The target is an SnoaL-like domain-containing protein from Aspergillaceae.

Target sequence: MKMTSTLHRTTLNFLEVFETLSLEKFLSVLTPDAEYIIAPASSSMPVLKVGDNFAEHVRGLNSILDGFPMFPKEILENEEKGQVTIWATSLAGFKDEVKDSGLSEEEWAYRGEYIIIVTMDETREKIVRVVEFMDSRLTERLKVLFSRAKKNLDKIKAEEKEQVGDR
Starting binder, an 82-residue minibinder: SPLPDDPEERRDVLLANAREFLRQMAANAKAQGNEDLEPLDGVDFDAMPPDDVMDAMFDAAPAGSPAWFGVLGAYFQYREDR

Predicted complex (target, then binder):
């Protein structure tokens, strides 16, 4: 058994970030100027730049999700180039308060699949660039779940406002 | 820079960010010939009502990417702050 390389450890730290969607953990693995690229390019998504308040956007997701754990199927390391390719699946964990009984627990459980390429800095302790290739068909299903969760959250907030206003 | 703690200031920053996100998506879609996003072409997002801006951002973003949780998180944070 060889010692765990810094590159390998950073890869595992990156994957672990998604388990609880921790802003602090997210900032700990990416450089401030890191770029996050969504593929396929036909998605038309702009490049996310971490230094442009990227991490602050993660805060809002905690109102909907408990986490989005990533489960690696394969990890292919290129130590010389400081690059790692990850084939992984995910499981979205929606908070109970935003789910409704019209869908089963299995229907609420979104399972995604990805190829992710991370590029690390010279120390191998931080990530400077991520390319995430996602399954476009599965993405549409997750949009349906988020849309449903949004409607449920809006109803909860409206009920809370009415209760405060009655007092 | 971090988001403001004040809900009204935070709401305004999130809205400005959403307008810029949509402008960038529209530009990318035009350059790539992405017909699914053609309704964004030529839109003046500064003139669009705030709730419509946020709904358009939610609809345009692919929800399957963990990295884009920030975009979706901005949407839900705005809904809390408005």
């Amino acid at each position: 058994m060889k010692m765990t390389s810094t590159l390998h450890r950073t890869t595992l730290n990156f994957l672990e970030v998604f388990e609880t969607l921790s802003l602090e953990k997210f900032l700990s693995v990416l450089t401030p100027d890191a770029e996050y690229i969504i593929a396929p390019a036909s998605s038309s998504m702009p490049v996310l730049k971490v230094g442009d308040n990227f991490a602050e956007h993660v805060r809002g997701l905690n109102s909907i999700l408990d986490g989005f754990p990533m489960f690696p199927k394969e990890i292919l390391e290129n130590e010389e180039k400081g690059q790692v390719t990850i084939w992984a699946t995910s499981l979205a964990g929606f908070k109970d308060e935003v789910k409704d009984s019209g869908l089963s627990e299995e229907e609420w459980a979104y399972r995604g699949e990805y190829i992710i390429i991370v590029t690390m800095d010279e120390t191998r302790e931080k990530i400077v660039r991520v390319v995430e290739f996602m399954d476009s068909r599965l993405t549409e299903r997750l949009k349906v779940l988020f849309s449903r969760a949004k409607k449920n959250l809006d109803k909860i907030k409206a009920e809370e406002k009415e209760q405060v206003g009655d007092r | 820079s971090p988001l403001p703690d004040d809900p009204e200031e935070r709401r305004d920053v999130l809205l400005a960010n959403a307008r810029e996100f949509l402008r960038q998506m529209a530009a990318n879609a035009k350059a790539q010939g992405n017909e699914d996003l053609e309704p964004l072409d030529g839109v003046d997002f500064d003139a669009m009502p705030p709730d419509d801006v946020m709904d358009a951002m939610f609809d345009a973003a692919p929800a399957g990417s963990p990295a884009w949780f920030g975009v979706l998180g901005a949407y839900f944070q705005y809904r809390e702050d408005r």

Every structure and every change in binding described here was computed by a structure prediction model; no assay has measured any of it.

The first mutant combined three substitutions in the binder's third helix: W68P, Y75F and E80R. It was expected to be a weaker binder than the parent sequence, which stayed as it was. In the parent, W68 packed against the target's I38, M45, P46 and L48, Y75 hydrogen-bonded to K150, and E80 lay just within reach of K157. The mutant's placement on the target could not be predicted with confidence. Losing the large aromatic side chain of W68 may have mattered, but the three changes were not separated.

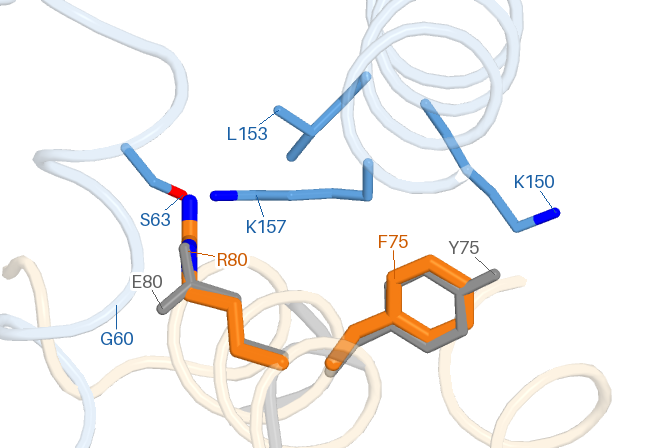
Y75F and E80R laid onto the parent's pose, with the old side chains gray, the new ones orange and the target's residues, including K150, L153 and K157, blue. These views use one predicted model apiece and draw its polar contacts as dashes; a bond that most other predictions lack is treated as absent in the text.

The next mutant carried A63S, in the loop before the third helix. This substitution was expected to hurt binding, and the parent sequence was kept. A63 had packed against L142 and K143 of the target; with serine, the model gave no reliable pose. The two side chains differ by a single hydroxyl group, and the contacts do not explain why that should have mattered.

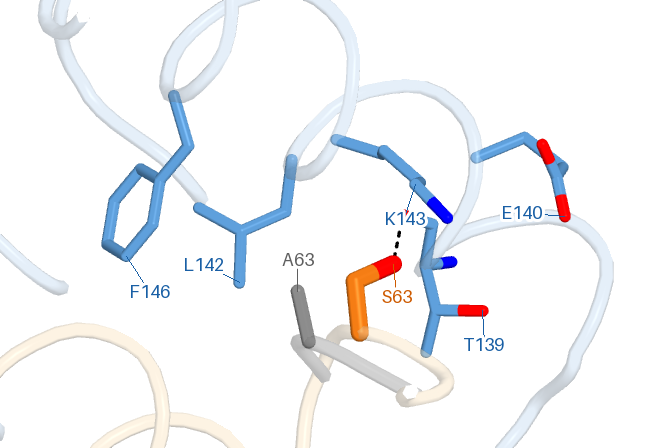
A63S near the target's L142, K143 and F146.

F76R was tried next, in the third helix. Predicted affinity decreased, so the parent sequence did not change. F76 had packed against the target's I64, F146 and K150, and the arginine mutant had no dependable pose. A likely reason is that arginine gave up the aromatic ring that sat against I64 and F146 while bringing a positive charge towards K150.

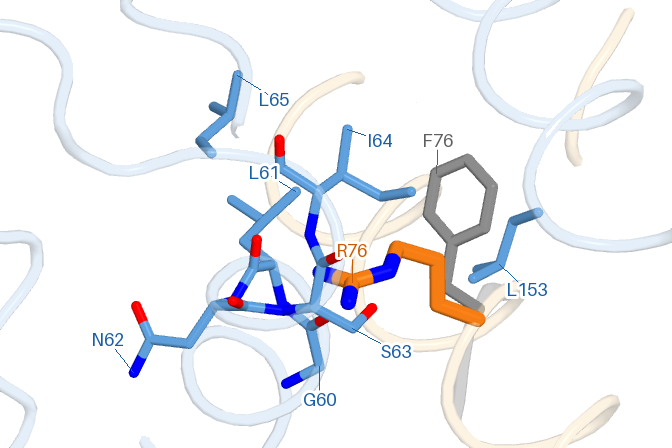
F76R laid onto the parent's pose, near the target's N62, I64 and L153.

S65P changed the residue that opens the third helix. The mutant was expected to be a stronger binder, and it became the new parent sequence. S65 had hydrogen-bonded to the target's E132 and packed against M134; P65 packed against F68 instead. Nearby, the binder's P66 gained contact with Y36 and F69 gained contact with F18, though P66 lost Y114 and F69 lost F68. Proline, being nonpolar, probably suited the company of F68 better than serine did.

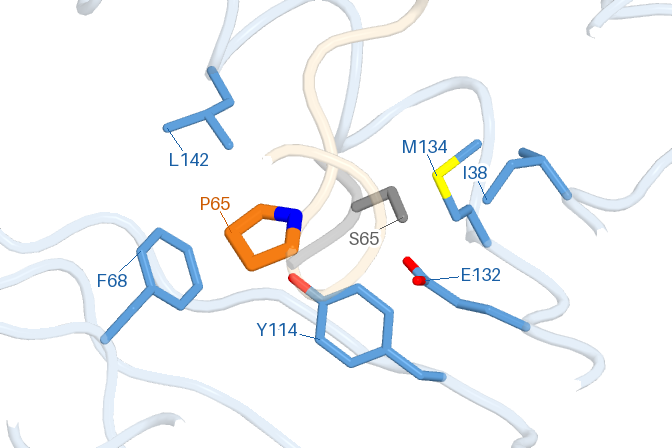
S65P beside the target's F68, Y114, E132 and M134.

On this new parent, L72N and F76R were made together, both in the third helix. The double mutant was expected to bind far more weakly, and the parent sequence stayed. L72 had packed against the target's F146, and F76 against G60, I64 and K150. No confident placement was predicted for the mutant. Both substitutions exchanged a nonpolar side chain for a polar one, which may have cost contact with I64 and F146, but the pair alone could not show which change did the harm.

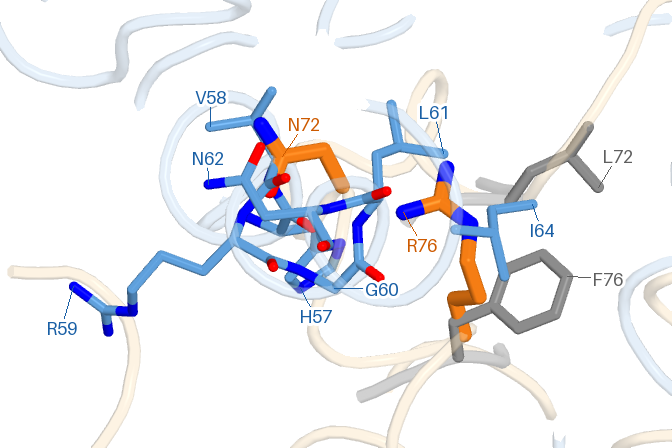
L72N and F76R laid onto the parent's pose, near the target's L61, N62 and I64.

F76R was then made alone in the same parent. Again, predicted affinity decreased sharply, and the parent sequence was retained. The phenylalanine's contacts with G60, I64 and K150 had no reliable replacement in the model. This single substitution was therefore enough to account for a large loss without L72N. Here too, arginine's positive charge near K150 was a plausible problem.

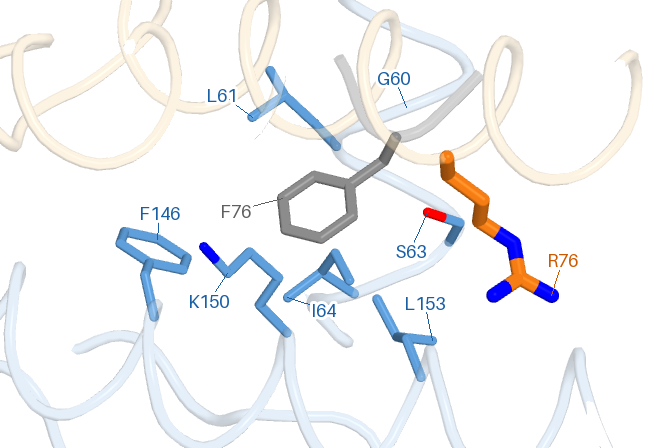
F76R near the target's I64, F146, K150 and L153.

S1Q altered the first residue of the binder, in its opening loop. It was expected to make almost no difference, and the parent sequence was kept. S1 had met the target's G51 through a hydrogen bond between the two backbones; Q1 made only slight contact with G51, N53 and E56. Since the serine's side chain had not been making the contact, changing it probably mattered little.

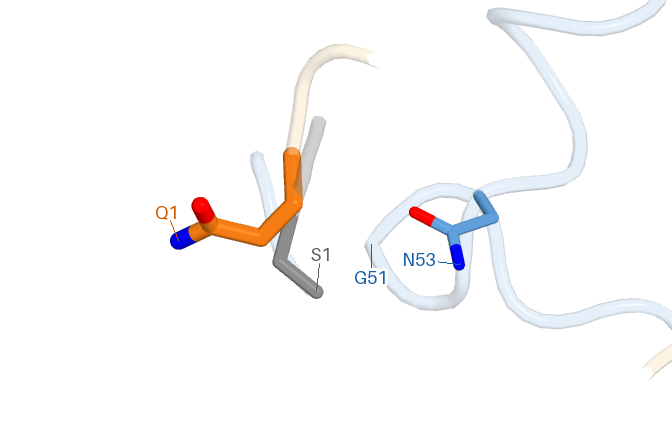
S1Q near the target's G51 and N53.

A triple mutant joined F21L, in the first helix, to P66M and L72N, in the third. It was expected to be a stronger binder and became the parent sequence. F21 had packed against the target's M45 and P46, and L21 kept only P46. M66 held the contacts of P66 with F18, Y36 and E132, added F26, and gained a hydrogen bond from its backbone to E132. N72 lost the packing of L72 on F146 and only grazed L61 and F146. The longer, nonpolar methionine may have helped most, but no mutant isolated it.

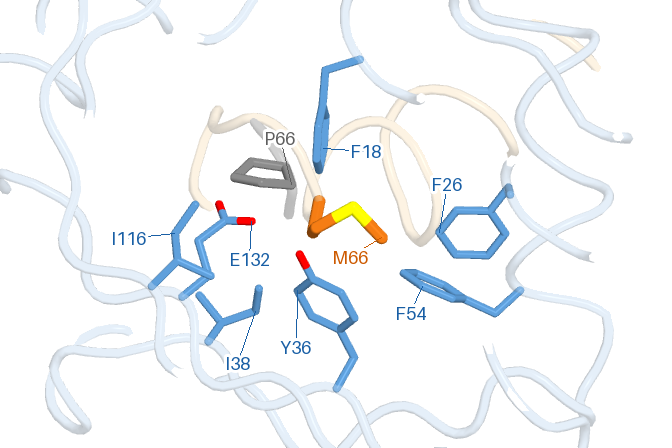
P66M among the target's F18, F26, Y36 and E132.

Two more third-helix substitutions followed as a pair, F76R and R79L. Together they were expected to help, and the double mutant became the new parent sequence. F76 had packed against the target's G60, I64, K150 and L153; R76 packed against N62 and L153 and formed a salt bridge with E97, though the like charges of K95 and K157 were close. R79 had made a salt bridge with D154, whereas L79 packed against L153 and K157. Removing one positive charge from a lysine-rich area may have made room for the other, but the two changes were not tested apart in this parent.

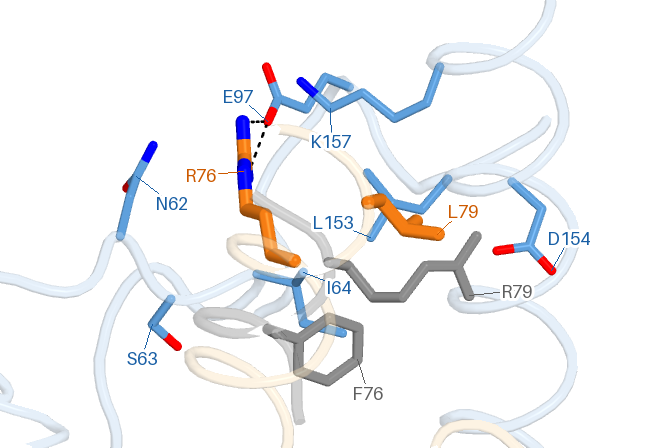
F76R and R79L near the target's E97, L153, D154 and K157.

E80L was made near the end of the third helix. The mutant was expected to be a much weaker binder, and the parent sequence stood. E80 had packed against the target's K157 and formed a salt bridge with it; L80 only skimmed N62 and K157. The binder's L79 also lost its contact with K157. Leucine has no charge to offer a lysine, which probably explains much of the loss.

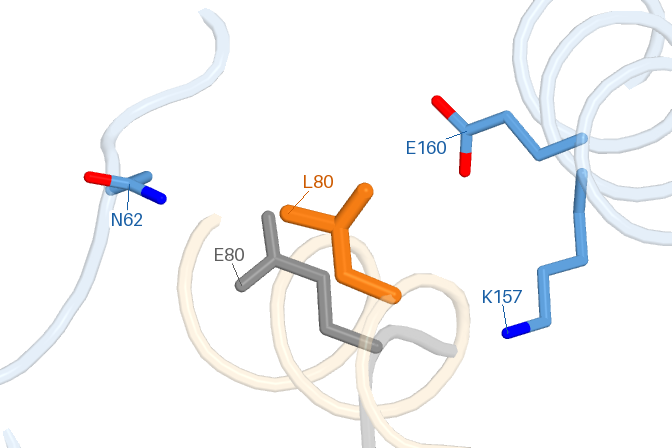
E80L near the target's N62, K157 and E160.

A63S was tried again, now in the changed parent. This time predicted affinity was essentially unchanged, and the parent sequence was kept. A63 had packed against the target's L142; S63 held that contact and added F146. Alanine and serine are both small, so the near-equal result was unsurprising here.

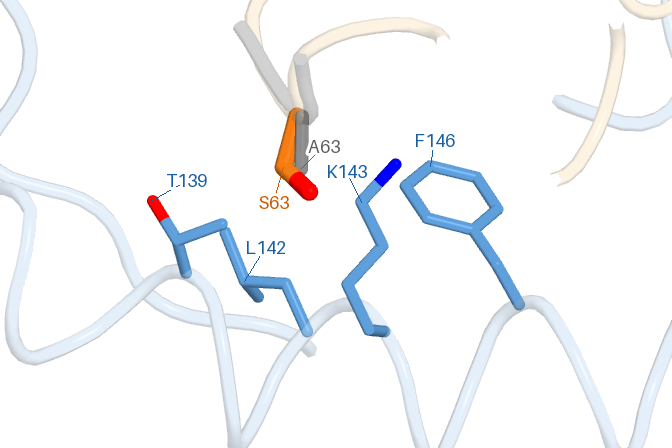
A63S near the target's L142, K143 and F146.

P62V changed the neighbouring loop residue. Predicted affinity increased, and the mutant became the parent sequence. P62 had packed against the target's S43, M45 and M134, while V62 turned to K143 and F146. Elsewhere, the binder's P65 lost contact with Y114 and E132. Valine stayed nonpolar and found a nonpolar partner in F146, which may have helped, although the contacts alone do not show why the exchange was favourable.

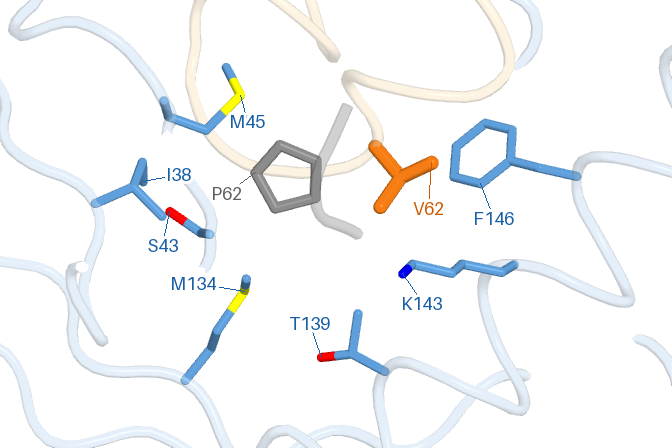
P62V between the target's M45, M134, K143 and F146.

The next mutant combined D55E, in the second helix, with P65Q and F69A, in the third. It was expected to bind far more weakly, and the parent sequence remained. D55 had formed a salt bridge with the target's K150, P65 had packed against F26, Y36 and L48, and F69 had filled a pocket lined by L21, S22, L23, F26, F54 and V58. The mutant had no trustworthy pose. Alanine is far too small to replace phenylalanine in that pocket, a probable contributor, but the changes were not separated.

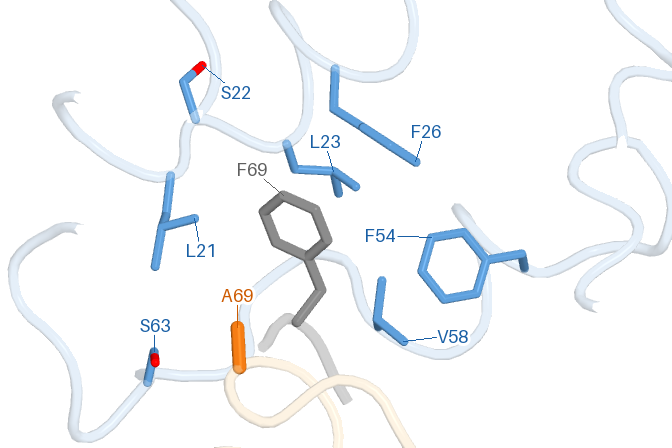
F69A laid onto the parent's pose, among the target's L23, F26, F54 and V58.

V62I, A63H and R76Y were made together, two in the loop and one in the third helix. This combination was expected to hurt badly, so the parent sequence was unchanged. The predicted pose shifted. I62 left K143 and F146 of the target for S43, M45, M134 and T139; H63 exchanged M134 for F146; and Y76 packed against S63, I64 and L153. Tyrosine could not keep the salt bridge of R76 with E97, one likely cost among three untested separately.

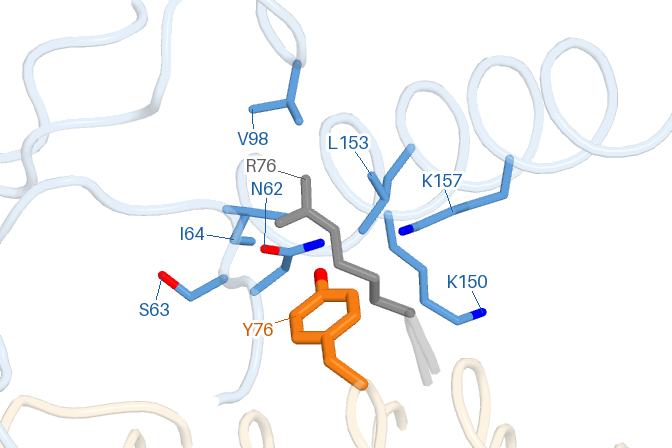
R76Y near the target's S63, I64, L153 and K157.

Another triple mutant changed the third helix alone, with P65F, W68A and F69Y. Its predicted affinity decreased greatly, and the parent sequence was kept. P65 had packed against the target's F26, Y36 and L48, W68 against F18, L21 and F68, and F69 against its largely nonpolar pocket. No pose could be relied on. W68A removed a large aromatic side chain, which may have been costly, but blame cannot be assigned to one change.

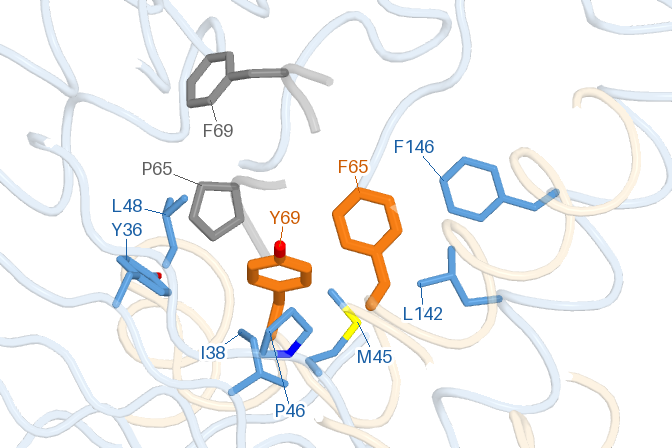
P65F and F69Y laid onto the parent's pose, near the target's Y36, M45, L48 and F146.

A74V enlarged a small side chain in the third helix. The mutant was expected to be a far weaker binder, and the parent sequence stayed. A74 had merely brushed the target's L61, and V74 did little more, touching V58 and L61 lightly. The binder's V62 lost K143 and gained M45. These modest changes do not explain so large a loss.

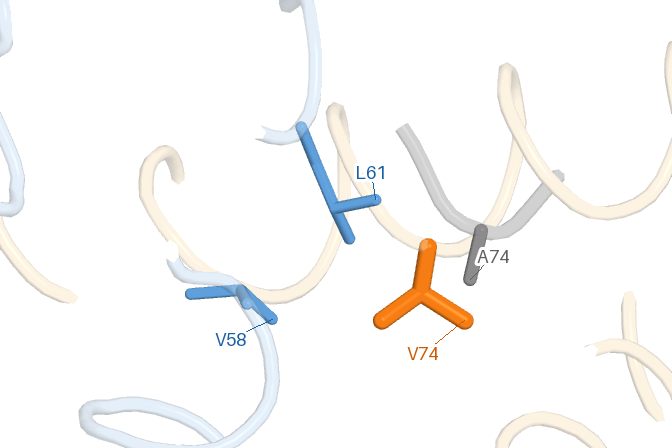
A74V near the target's V58 and L61.

F58L was made in the second helix. It was expected to weaken binding greatly, and the parent sequence was retained. F58 had packed against the target's I64, F146 and K150, and the leucine mutant had no confident placement. Leucine is nonpolar too, but it is smaller and lacks an aromatic ring, so it probably filled this site less well.

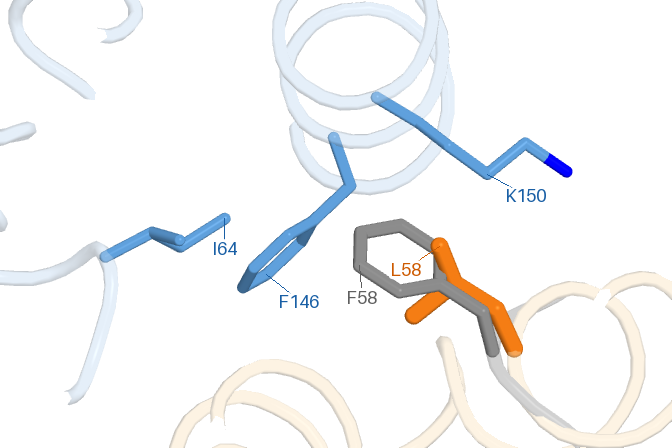
F58L laid onto the parent's pose, near the target's I64, F146 and K150.

F58S was then paired with Y75K, in the third helix. The double mutant was expected to be a much weaker binder, leaving the parent sequence in place. F58 had made the contacts just described, while Y75 had packed against the target's K150 and L153 and hydrogen-bonded to D154. Once more, no dependable pose emerged. Serine is small and polar, a poor substitute for phenylalanine beside I64 and F146; the part played by Y75K remained unknown.

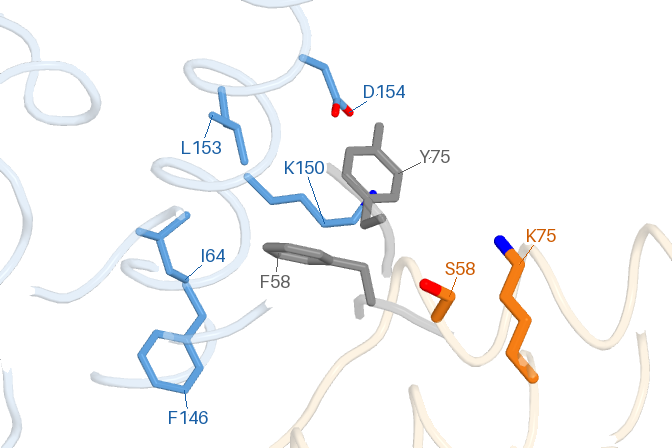
F58S and Y75K near the target's I64, F146, K150 and D154.

The best design was thus the mutant that gained P62V, which also carried F21L, S65P, P66M, L72N, F76R and R79L. It was expected to be a far stronger binder than the starting design.

Best binder: SPLPDDPEERRDVLLANARELLRQMAANAKAQGNEDLEPLDGVDFDAMPPDDVMDAMFDAAVAGPMAWFGVNGAYRQYLEDR

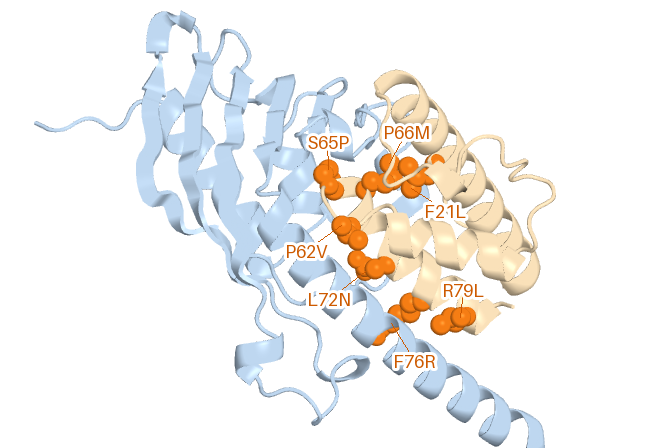
The whole complex, with the target pale blue, the binder pale orange and the side chains that differ from the start shown as orange spheres.

What the predictions favored was a binder whose third helix set nonpolar side chains against the target's nonpolar surface. F69 filled the pocket around L23, F26, F54 and V58, and W68 met F18, L21 and F68. Changes at both positions appeared only in losing combinations, so their importance is likely rather than proven. Position 58 gave clearer evidence: it called for phenylalanine, and even leucine alone was costly. Proline at 65 was favored over serine, and valine at 62 over proline, each in a single substitution.

Charge mattered at the far end of the helix, where the target presents K150 and K157. E80 suited K157, and losing its negative charge was costly. Arginine at 76 was unfavorable while R79 was present but acceptable in the mutant that also gained L79, where it could pair with E97; other changes lay between those tests, so the link is only suggestive. Position 63 offered no gain from serine, position 74 was best left as alanine, and position 1 tolerated change. The benefits of L21, M66 and N72 were never separated. N28, Q32 and N34, which hydrogen-bonded to the target's stretch from A41 to S44, were never varied, so keeping them is the cautious choice. The predictions advised against shrinking the aromatic side chains, adding positive charge near the lysines without a negative partner, and removing the binder's own negative charge there.